The target was the T9SS type A sorting domain-containing protein from Chryseobacterium scophthalmum.

Target sequence: MILYNNPNNGNFSLKGNILEKETCTIKLYDMTGKFIHSQTLEKNKSQNIYLKEKLIRGTYMVQVNDSKNNNLANIKMIVKN

Starting antibody Fv, with each chain numbered sequentially (H: marks heavy-chain residues, L: light-chain residues, and target residues have no prefix): VH: QVQLVQSGAEVKKPGSSVKVSCKASGGSFLNGIFSWVRQAPGQGLEWMGWINVKLGVTNYAQKFQGRVIITADESSNTAYMELNSLKSEDTAVYYCAKTWYIYTDPDNPKGQKLNVIWGQGTMVTVSS VL: DIVLTQTPLSLPVSLGDQASISCRSSQSLVDYLGDNELHWYLQKPGQSPKLLIYKASNRASGVPDRFSGSGSGTDFTLKISRVEAEDLGVYFCSQLLYNRPVTFGAGTKLELK

Co-folded model of the target and the binder:
Amino acid sequence: MILYNNPNNGNFSLKGNILEKETCTIKLYDMTGKFIHSQTLEKNKSQNIYLKEKLIRGTYMVQVNDSKNNNLANIKMIVKN
Amino acid sequence: QVQLVQSGAEVKKPGSSVKVSCKASGGSFLNGIFSWVRQAPGQGLEWMGWINVKLGVTNYAQKFQGRVIITADESSNTAYMELNSLKSEDTAVYYCAKTWYIYTDPDNPKGQKLNVIWGQGTMVTVSS
Amino acid sequence: DIVLTQTPLSLPVSLGDQASISCRSSQSLVDYLGDNELHWYLQKPGQSPKLLIYKASNRASGVPDRFSGSGSGTDFTLKISRVEAEDLGVYFCSQLLYNRPVTFGAGTKLELK
Repeated sequence: MILYNNPNNGNFSLKGNILEKETCTIKLYDMTGKFIHSQTLEKNKSQNIYLKEKLIRGTYMVQVNDSKNNNLANIKMIVKN
Repeated sequence: QVQLVQSGAEVKKPGSSVKVSCKASGGSFLNGIFSWVRQAPGQGLEWMGWINVKLGVTNYAQKFQGRVIITADESSNTAYMELNSLKSEDTAVYYCAKTWYIYTDPDNPKGQKLNVIWGQGTMVTVSS
Repeated sequence: DIVLTQTPLSLPVSLGDQASISCRSSQSLVDYLGDNELHWYLQKPGQSPKLLIYKASNRASGVPDRFSGSGSGTDFTLKISRVEAEDLGVYFCSQLLYNRPVTFGAGTKLELK
């Protein structure tokens, strides 16, 4: 599972074999564990995440879960302006 | 119910190091962050740093950068703080604290409940 | 670093008094979800701090309703409607905003006259 670009400006994409096979969910958290955003990534559709609000610079966690809500990955994301 | 139990009091000489442990029980060890905060006698609270255990990411206060090392051991549910090059002004009670958020509605992140639990504190005395 | 300035530093009271403690932040504590990430702790003598109020105005579990928090942005207030003996100790405000360094106010000692 790859997140790109990293660093980014709060707009990013995910790439991975499971994303082509089933619907997954991403959840975005700051480093203190505060929940920020959730988005469903349906297979064969856009794997791009565009946040409405501009994130401040820093490190964030992107949690990727499968369709049964099992955790597949926890990815460190760096936001720069 | 989350509980944090810290290692016992220590007396150290200047120039040495101390490593304080913080064993967590209850809840999820990986959720949120573990912070280290110290309090010199009669003084306020001074944040030293935190660790996000799930990602292994640390954040240190500038004052302690280069002297403090914060780690965690998932197998023992224990966070650690090591402070090097001790000076008499490092005499303080050292606390660990666990901070995490709970939310029940993924469509309403604004309703998140914050929880903070503190350990009992560890007195570290630095004297010659 | 975000500086938190508490006033007063010492607050003498009689039991049953109303008490009010101010915390002013050098920068806005509003996050991108609209929450004010300002938290209040009580440290009773000989004890570790305990969370009283989170996100400016929400009481932590088990905290009596005589405690209330208010404010937004940079100006925050903790009020105790009727001080009881168990409320004596030092009150700290604290901020935990995004990935920034955590900071604390200097504390307000609530003590009997």

All structures and effects described here were predicted by a model rather than measured, and real binding may differ.

## Step 1: H:Y101H

H:Y101H, in CDR-H3, was predicted to be helpful and became the baseline. The tyrosine had rested against the target loop at T32, G33 and K34, and the smaller histidine kept to G33 and K34. Nearby, H:P106 reached F35, H:P109 reached I36 and L:Y32 formed a hydrogen bond to D30, while L:N99 lost its backbone hydrogen bonds to M31 and T59. The smaller ring may have let the surrounding loops settle more closely.

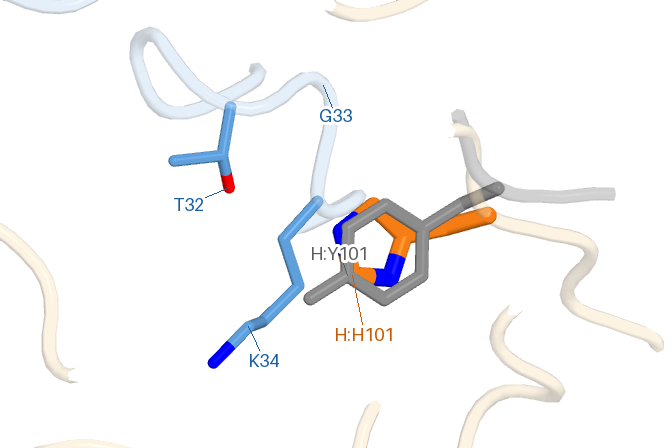
H:Y101H beside T32, G33 and K34, with the old side chain in gray, the new one in orange and target residues in blue. The close-ups each come from a single predicted structure, whose polar contacts are dashed; some don't hold up in repeat predictions, and the text doesn't count them.

## Step 2: H:V57W and L:E37V

Pairing H:V57W in CDR-H2 with L:E37V in CDR-L1 brought a large predicted loss. The tryptophan extended the valine's contact with M31 to T59 and K76, but neighbouring H:N52 and H:K54 lost packing. On the light chain, valine gave up the glutamate's salt bridge to K34, although L:D35 formed one. Crowding, the missing acid or both could have been responsible.

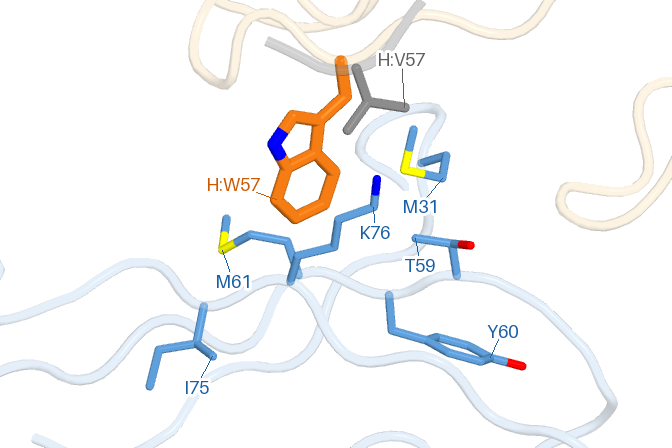
H:V57W among M31, T59, M61 and K76.

## Step 3: H:Y103I

The CDR-H3 edit H:Y103I was predicted to be harmless, and the baseline stayed as it was. Tyrosine had leaned on F35 and hydrogen-bonded to K27, while isoleucine kept only the F35 contact. That suggested the hydrogen bond mattered little, as is common for bonds that compete with water.

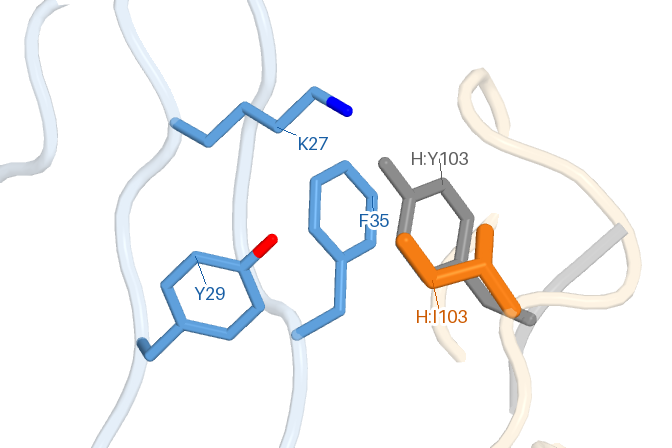
H:Y103I with K27, Y29 and F35.

## Step 4: H:P106T

H:P106T, also in CDR-H3, left predicted binding about the same and was not kept. Threonine preserved the proline's contact with F35 and added S38, and H:Y103 picked up packing and a hydrogen bond with Y29. The extra contacts brought no clear benefit, but proline's rigid ring did not appear essential either.

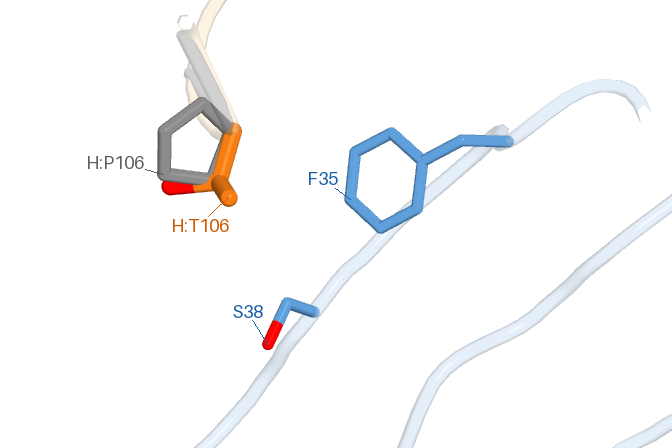
H:P106T next to F35 and S38.

## Step 5: L:E37R

With L:E37R in CDR-L1, the design was expected to be a weaker binder. Arginine found a salt bridge to D30 and a hydrogen bond to T32, but it put a positive charge beside K34, where glutamate had supplied a negative one. Contacts with N74, I36 and L55 were also lost elsewhere. Together with step 2, this suggested that pairing with K34 was worth more than the new bonds.

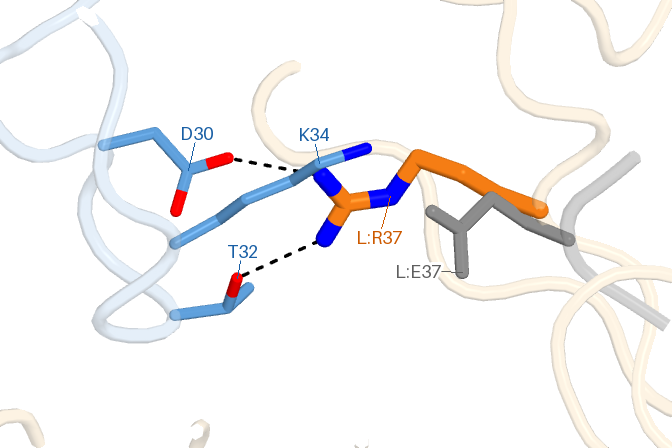
L:E37R near D30, T32 and K34.

## Step 6: H:Y103W

H:Y103W made no real difference to the prediction, so the tyrosine stayed. Like isoleucine before it, tryptophan lay against F35 without bonding to K27. This CDR-H3 position seemed to accept hydrophobic side chains of quite different shapes.

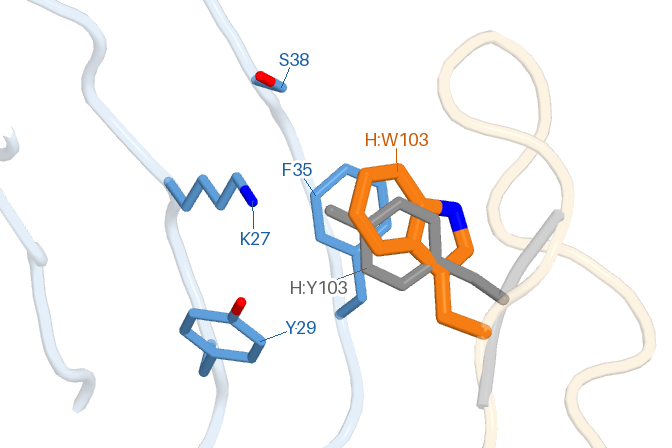
H:Y103W with K27, Y29, F35 and S38.

## Step 7: H:I33V, H:Y103Q and H:Q112M

Combining H:I33V in CDR-H1 with H:Y103Q and H:Q112M in CDR-H3 was predicted to be harmful. Valine kept the isoleucine's T32 contact and added M31, but the polar glutamine at H:103 let go of both F35 and K27. Methionine still touched K34 and F35, yet its side chain could not make H:Q112's hydrogen bond to the F35 backbone. The binder shifted, and H:K54 came away from M61 and N74. A looser hold on F35 was a plausible cause, though no edit was tested alone.

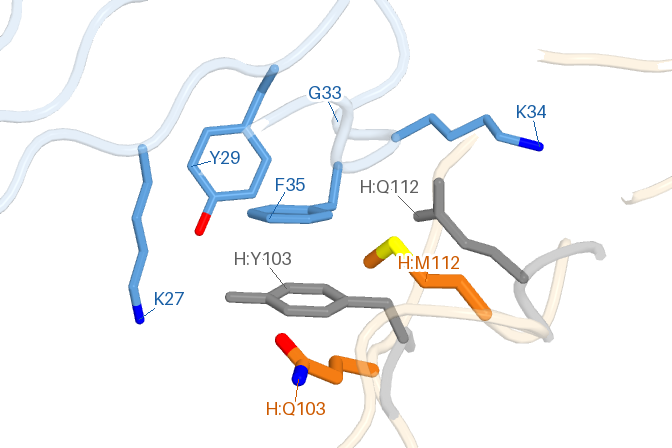
H:Q112M and H:Y103Q around K27, Y29, K34 and F35.

## Step 8: H:G32M, H:N52K and L:Y98M

The combination of H:G32M (CDR-H1), H:N52K (CDR-H2) and L:Y98M (CDR-L3) was predicted to be neutral and was not adopted. H:G32 had only grazed T32 and G33, and methionine found no lasting partner there. Lysine lost the asparagine's hydrogen bond to the M31 backbone but lay along M31 and M61. At L:98, methionine kept D30, I56 and Y60, traded M31 for G58, and dropped a hydrogen bond to the T59 backbone. Either those bonds were dispensable or the new contacts offset them.

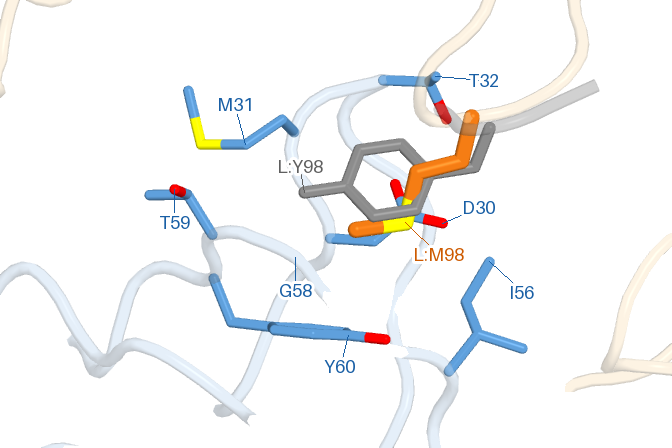
L:Y98M among D30, M31, I56, G58, T59 and Y60.

## Step 9: H:K54R, H:P109M and L:Y32R

H:K54R in CDR-H2, H:P109M in CDR-H3 and L:Y32R in CDR-L1 together made the design less likely to bind, by the model. H:R54 kept M61 but lost N74, and H:M109 kept F35 but lost I36. L:R32 still touched I36 and L55 and gained a salt bridge and a backbone hydrogen bond with E53, giving up the tyrosine's contact with I56 and its bond to D30. Packing thinned at all three sites, and the new charge pair apparently could not make up for it.

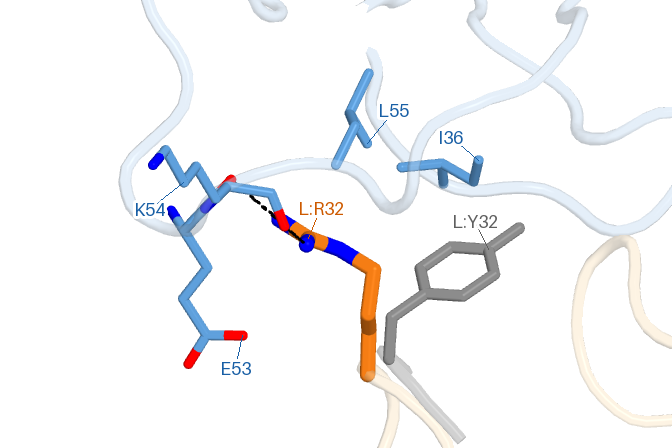
L:Y32R near I36, E53, K54 and L55, with the old binder overlaid on the new pose.

## Step 10: H:L30R and H:K54I

H:L30R in CDR-H1 and H:K54I in CDR-H2 gave a predicted gain, and both entered the baseline. Leucine at H:30 had made no consistent contact, and arginine only brushed N74. Isoleucine touched M61 and N74, just as lysine had. An uncharged, hydrophobic side chain may have suited the surface of M61 better, but the contacts hardly changed and could not show which edit helped.

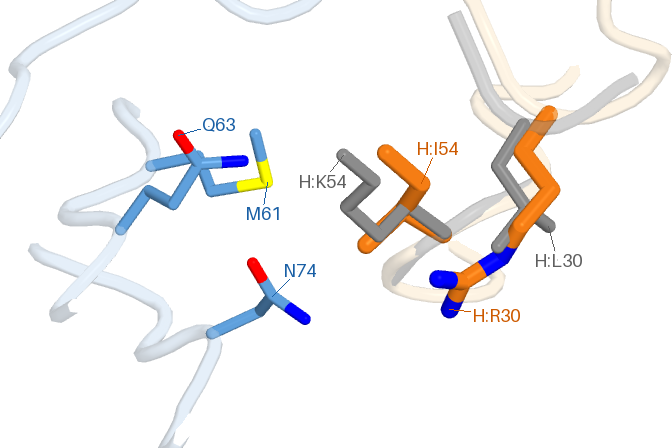
H:K54I and H:L30R by M61, Q63 and N74.

## Step 11: L:Y32M, L:L33Q and L:Y98A

A design carrying L:Y32M and L:L33Q in CDR-L1 and L:Y98A in CDR-L3 was predicted to bind better, making it the new baseline. Methionine lost the tyrosine's hydrogen bond to D30 but kept I36, L55 and I56 and added Y60, a hydrophobic patch well suited to a flexible, nonpolar side chain. Glutamine exchanged the leucine's contact with K34 for a hydrogen bond to the F35 backbone.

Alanine at L:98 retained only D30, shedding the tyrosine's contacts with M31, T32, I56 and Y60 and its backbone hydrogen bonds. Removing that ring may have made room for L:M32 at Y60, although the credit belonged to the three edits as a group.

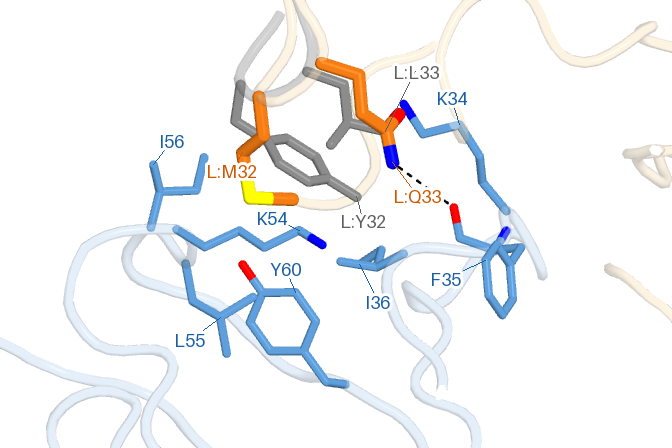
L:Y32M and L:L33Q among K34, F35, I36, L55, I56 and Y60.

## Step 12: H:G32F

The model predicted a loss for H:G32F in CDR-H1. Glycine had sat just within reach of T32 and G33, whereas phenylalanine did not engage the target, and neighbouring H:N31 gained contacts with Y29, G33 and M61. The contacts did not explain the loss. The ring may have disturbed the loop, though methionine had been tolerated here alongside other edits in step 8.

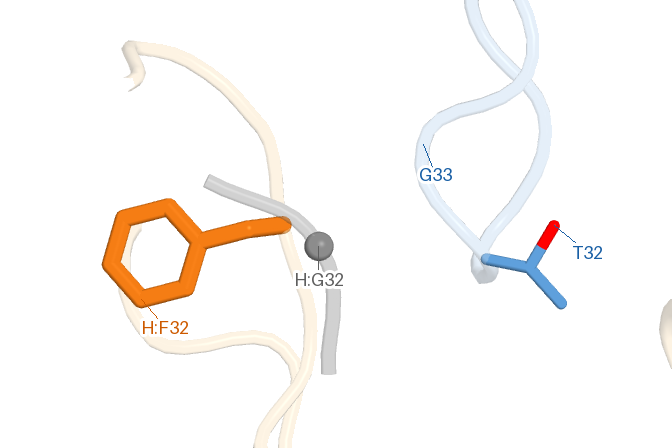
H:G32F beside T32 and G33.

## Step 13: H:W50L

H:W50L, in CDR-H2, was expected to give a weaker binder. Tryptophan's broad ring had pressed against M31, which leucine could scarcely reach. H:L55 also lost M31 and I75, and L:M32 lost I36. The ring probably formed a wall of the pocket around M31 that a smaller side chain could not replace.

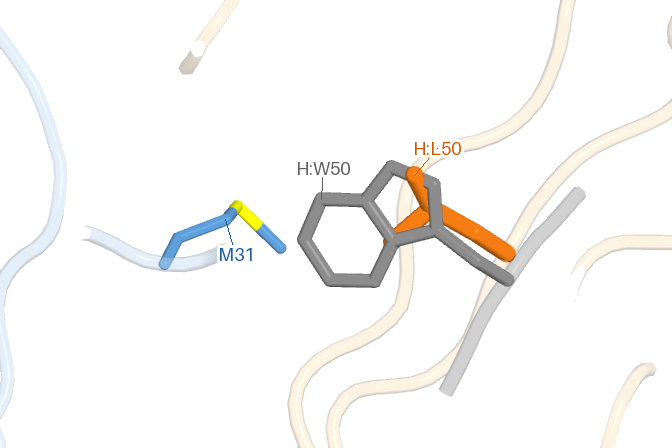
H:W50L facing M31.

## Step 14: L:Q33N

Shortening a CDR-L1 side chain with L:Q33N was predicted to be harmless, and glutamine remained in the baseline. Asparagine kept the hydrogen bond to the F35 backbone and added one to the target's K54. Either amide seemed able to serve the backbone, and the extra bond offered no evident advantage.

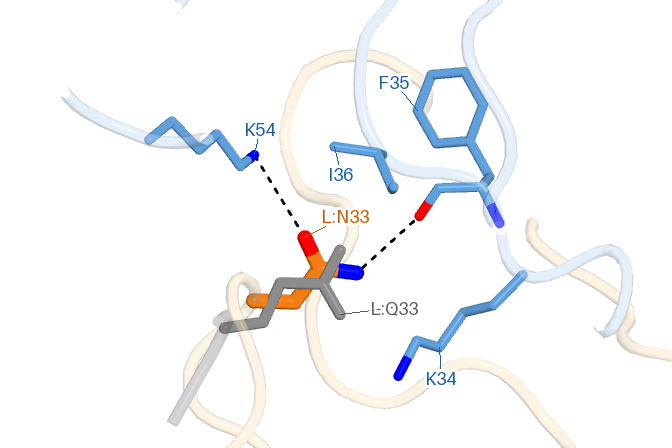
L:Q33N with K34, F35, I36 and K54.

## Step 15: H:I33R and H:Q112K

H:I33R in CDR-H1 and H:Q112K in CDR-H3 were together predicted to bind far worse. Arginine still touched T32, but brought a charge where a hydrophobic isoleucine had been. Lysine lost the glutamine's packing and backbone hydrogen bond at F35 and sat close to the like-charged K34. H:Y103 took over bonding to F35 without rescuing the design. Positive charge near this loop was a likely culprit, as in step 5.

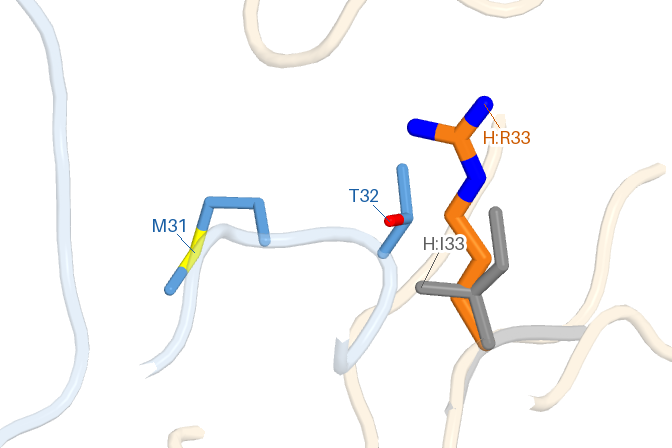
H:I33R next to M31 and T32.

## Step 16: H:I54L, H:Q112Y and L:Q33W

A large predicted loss followed H:I54L in CDR-H2, H:Q112Y in CDR-H3 and L:Q33W in CDR-L1. Leucine preserved the isoleucine's contacts with M61 and N74. Tyrosine lay against K34 and tryptophan against I36 and E53, and neither kept the hydrogen bond that its glutamine had made to the F35 backbone. H:Y103 again bonded there, but H:P106 lost F35. Replacing both amides with bulky rings was the likeliest cause, though the edits were not separated.

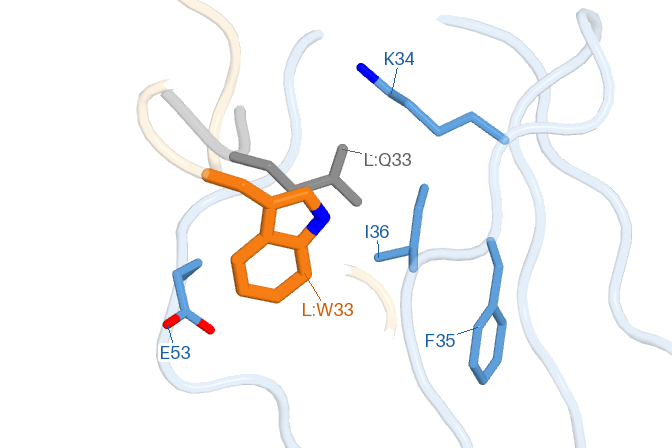
L:Q33W near K34, F35, I36 and E53.

## What the predictions favor

The best design came from step 11 and carried H:L30R, H:K54I, H:Y101H, L:Y32M, L:L33Q and L:Y98A. It was predicted to bind far better than the start, with a confidently modelled interface.

Final design: VH: QVQLVQSGAEVKKPGSSVKVSCKASGGSFRNGIFSWVRQAPGQGLEWMGWINVILGVTNYAQKFQGRVIITADESSNTAYMELNSLKSEDTAVYYCAKTWHIYTDPDNPKGQKLNVIWGQGTMVTVSS VL: DIVLTQTPLSLPVSLGDQASISCRSSQSLVDMQGDNELHWYLQKPGQSPKLLIYKASNRASGVPDRFSGSGSGTDFTLKISRVEAEDLGVYFCSQLLANRPVTFGAGTKLELK

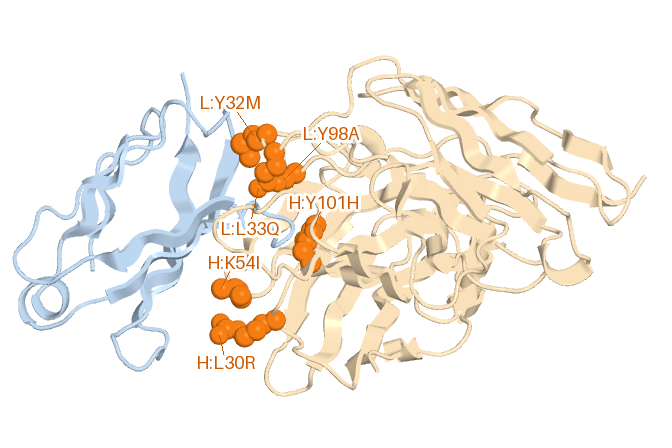
The final complex, with the target in pale blue, the binder in pale orange and side chains that differ from the start as orange spheres.

The modelled interface centred on the target loop from D30 to F35. The predictions favored a broad aromatic ring at H:50 against M31, supported by H:L55 and H:V57, with H:I33 at T32 and histidine rather than tyrosine at H:101. K34 was met by the acids L:D31 and L:E37. F35 called for a hydrophobic neighbour at H:103, alongside H:P106 and H:P109, and for amides at H:112 and L:33 to bond to its backbone. Every design that replaced H:Q112 was predicted to bind worse, although each had other edits too.

On either side of that loop, the favored design placed nonpolar side chains: isoleucine at H:54 against M61, and methionine at L:32 against I36, L55, I56 and Y60, with a small residue at L:98. These choices were supported only in combination.

The predictions argued against putting positive charge beside K34, removing the acid at L:37, shrinking H:W50, adding phenylalanine at H:32 or trading the amides near F35 for bulky rings. Extra polar contacts with Y29, E53 or K54 brought no predicted gain.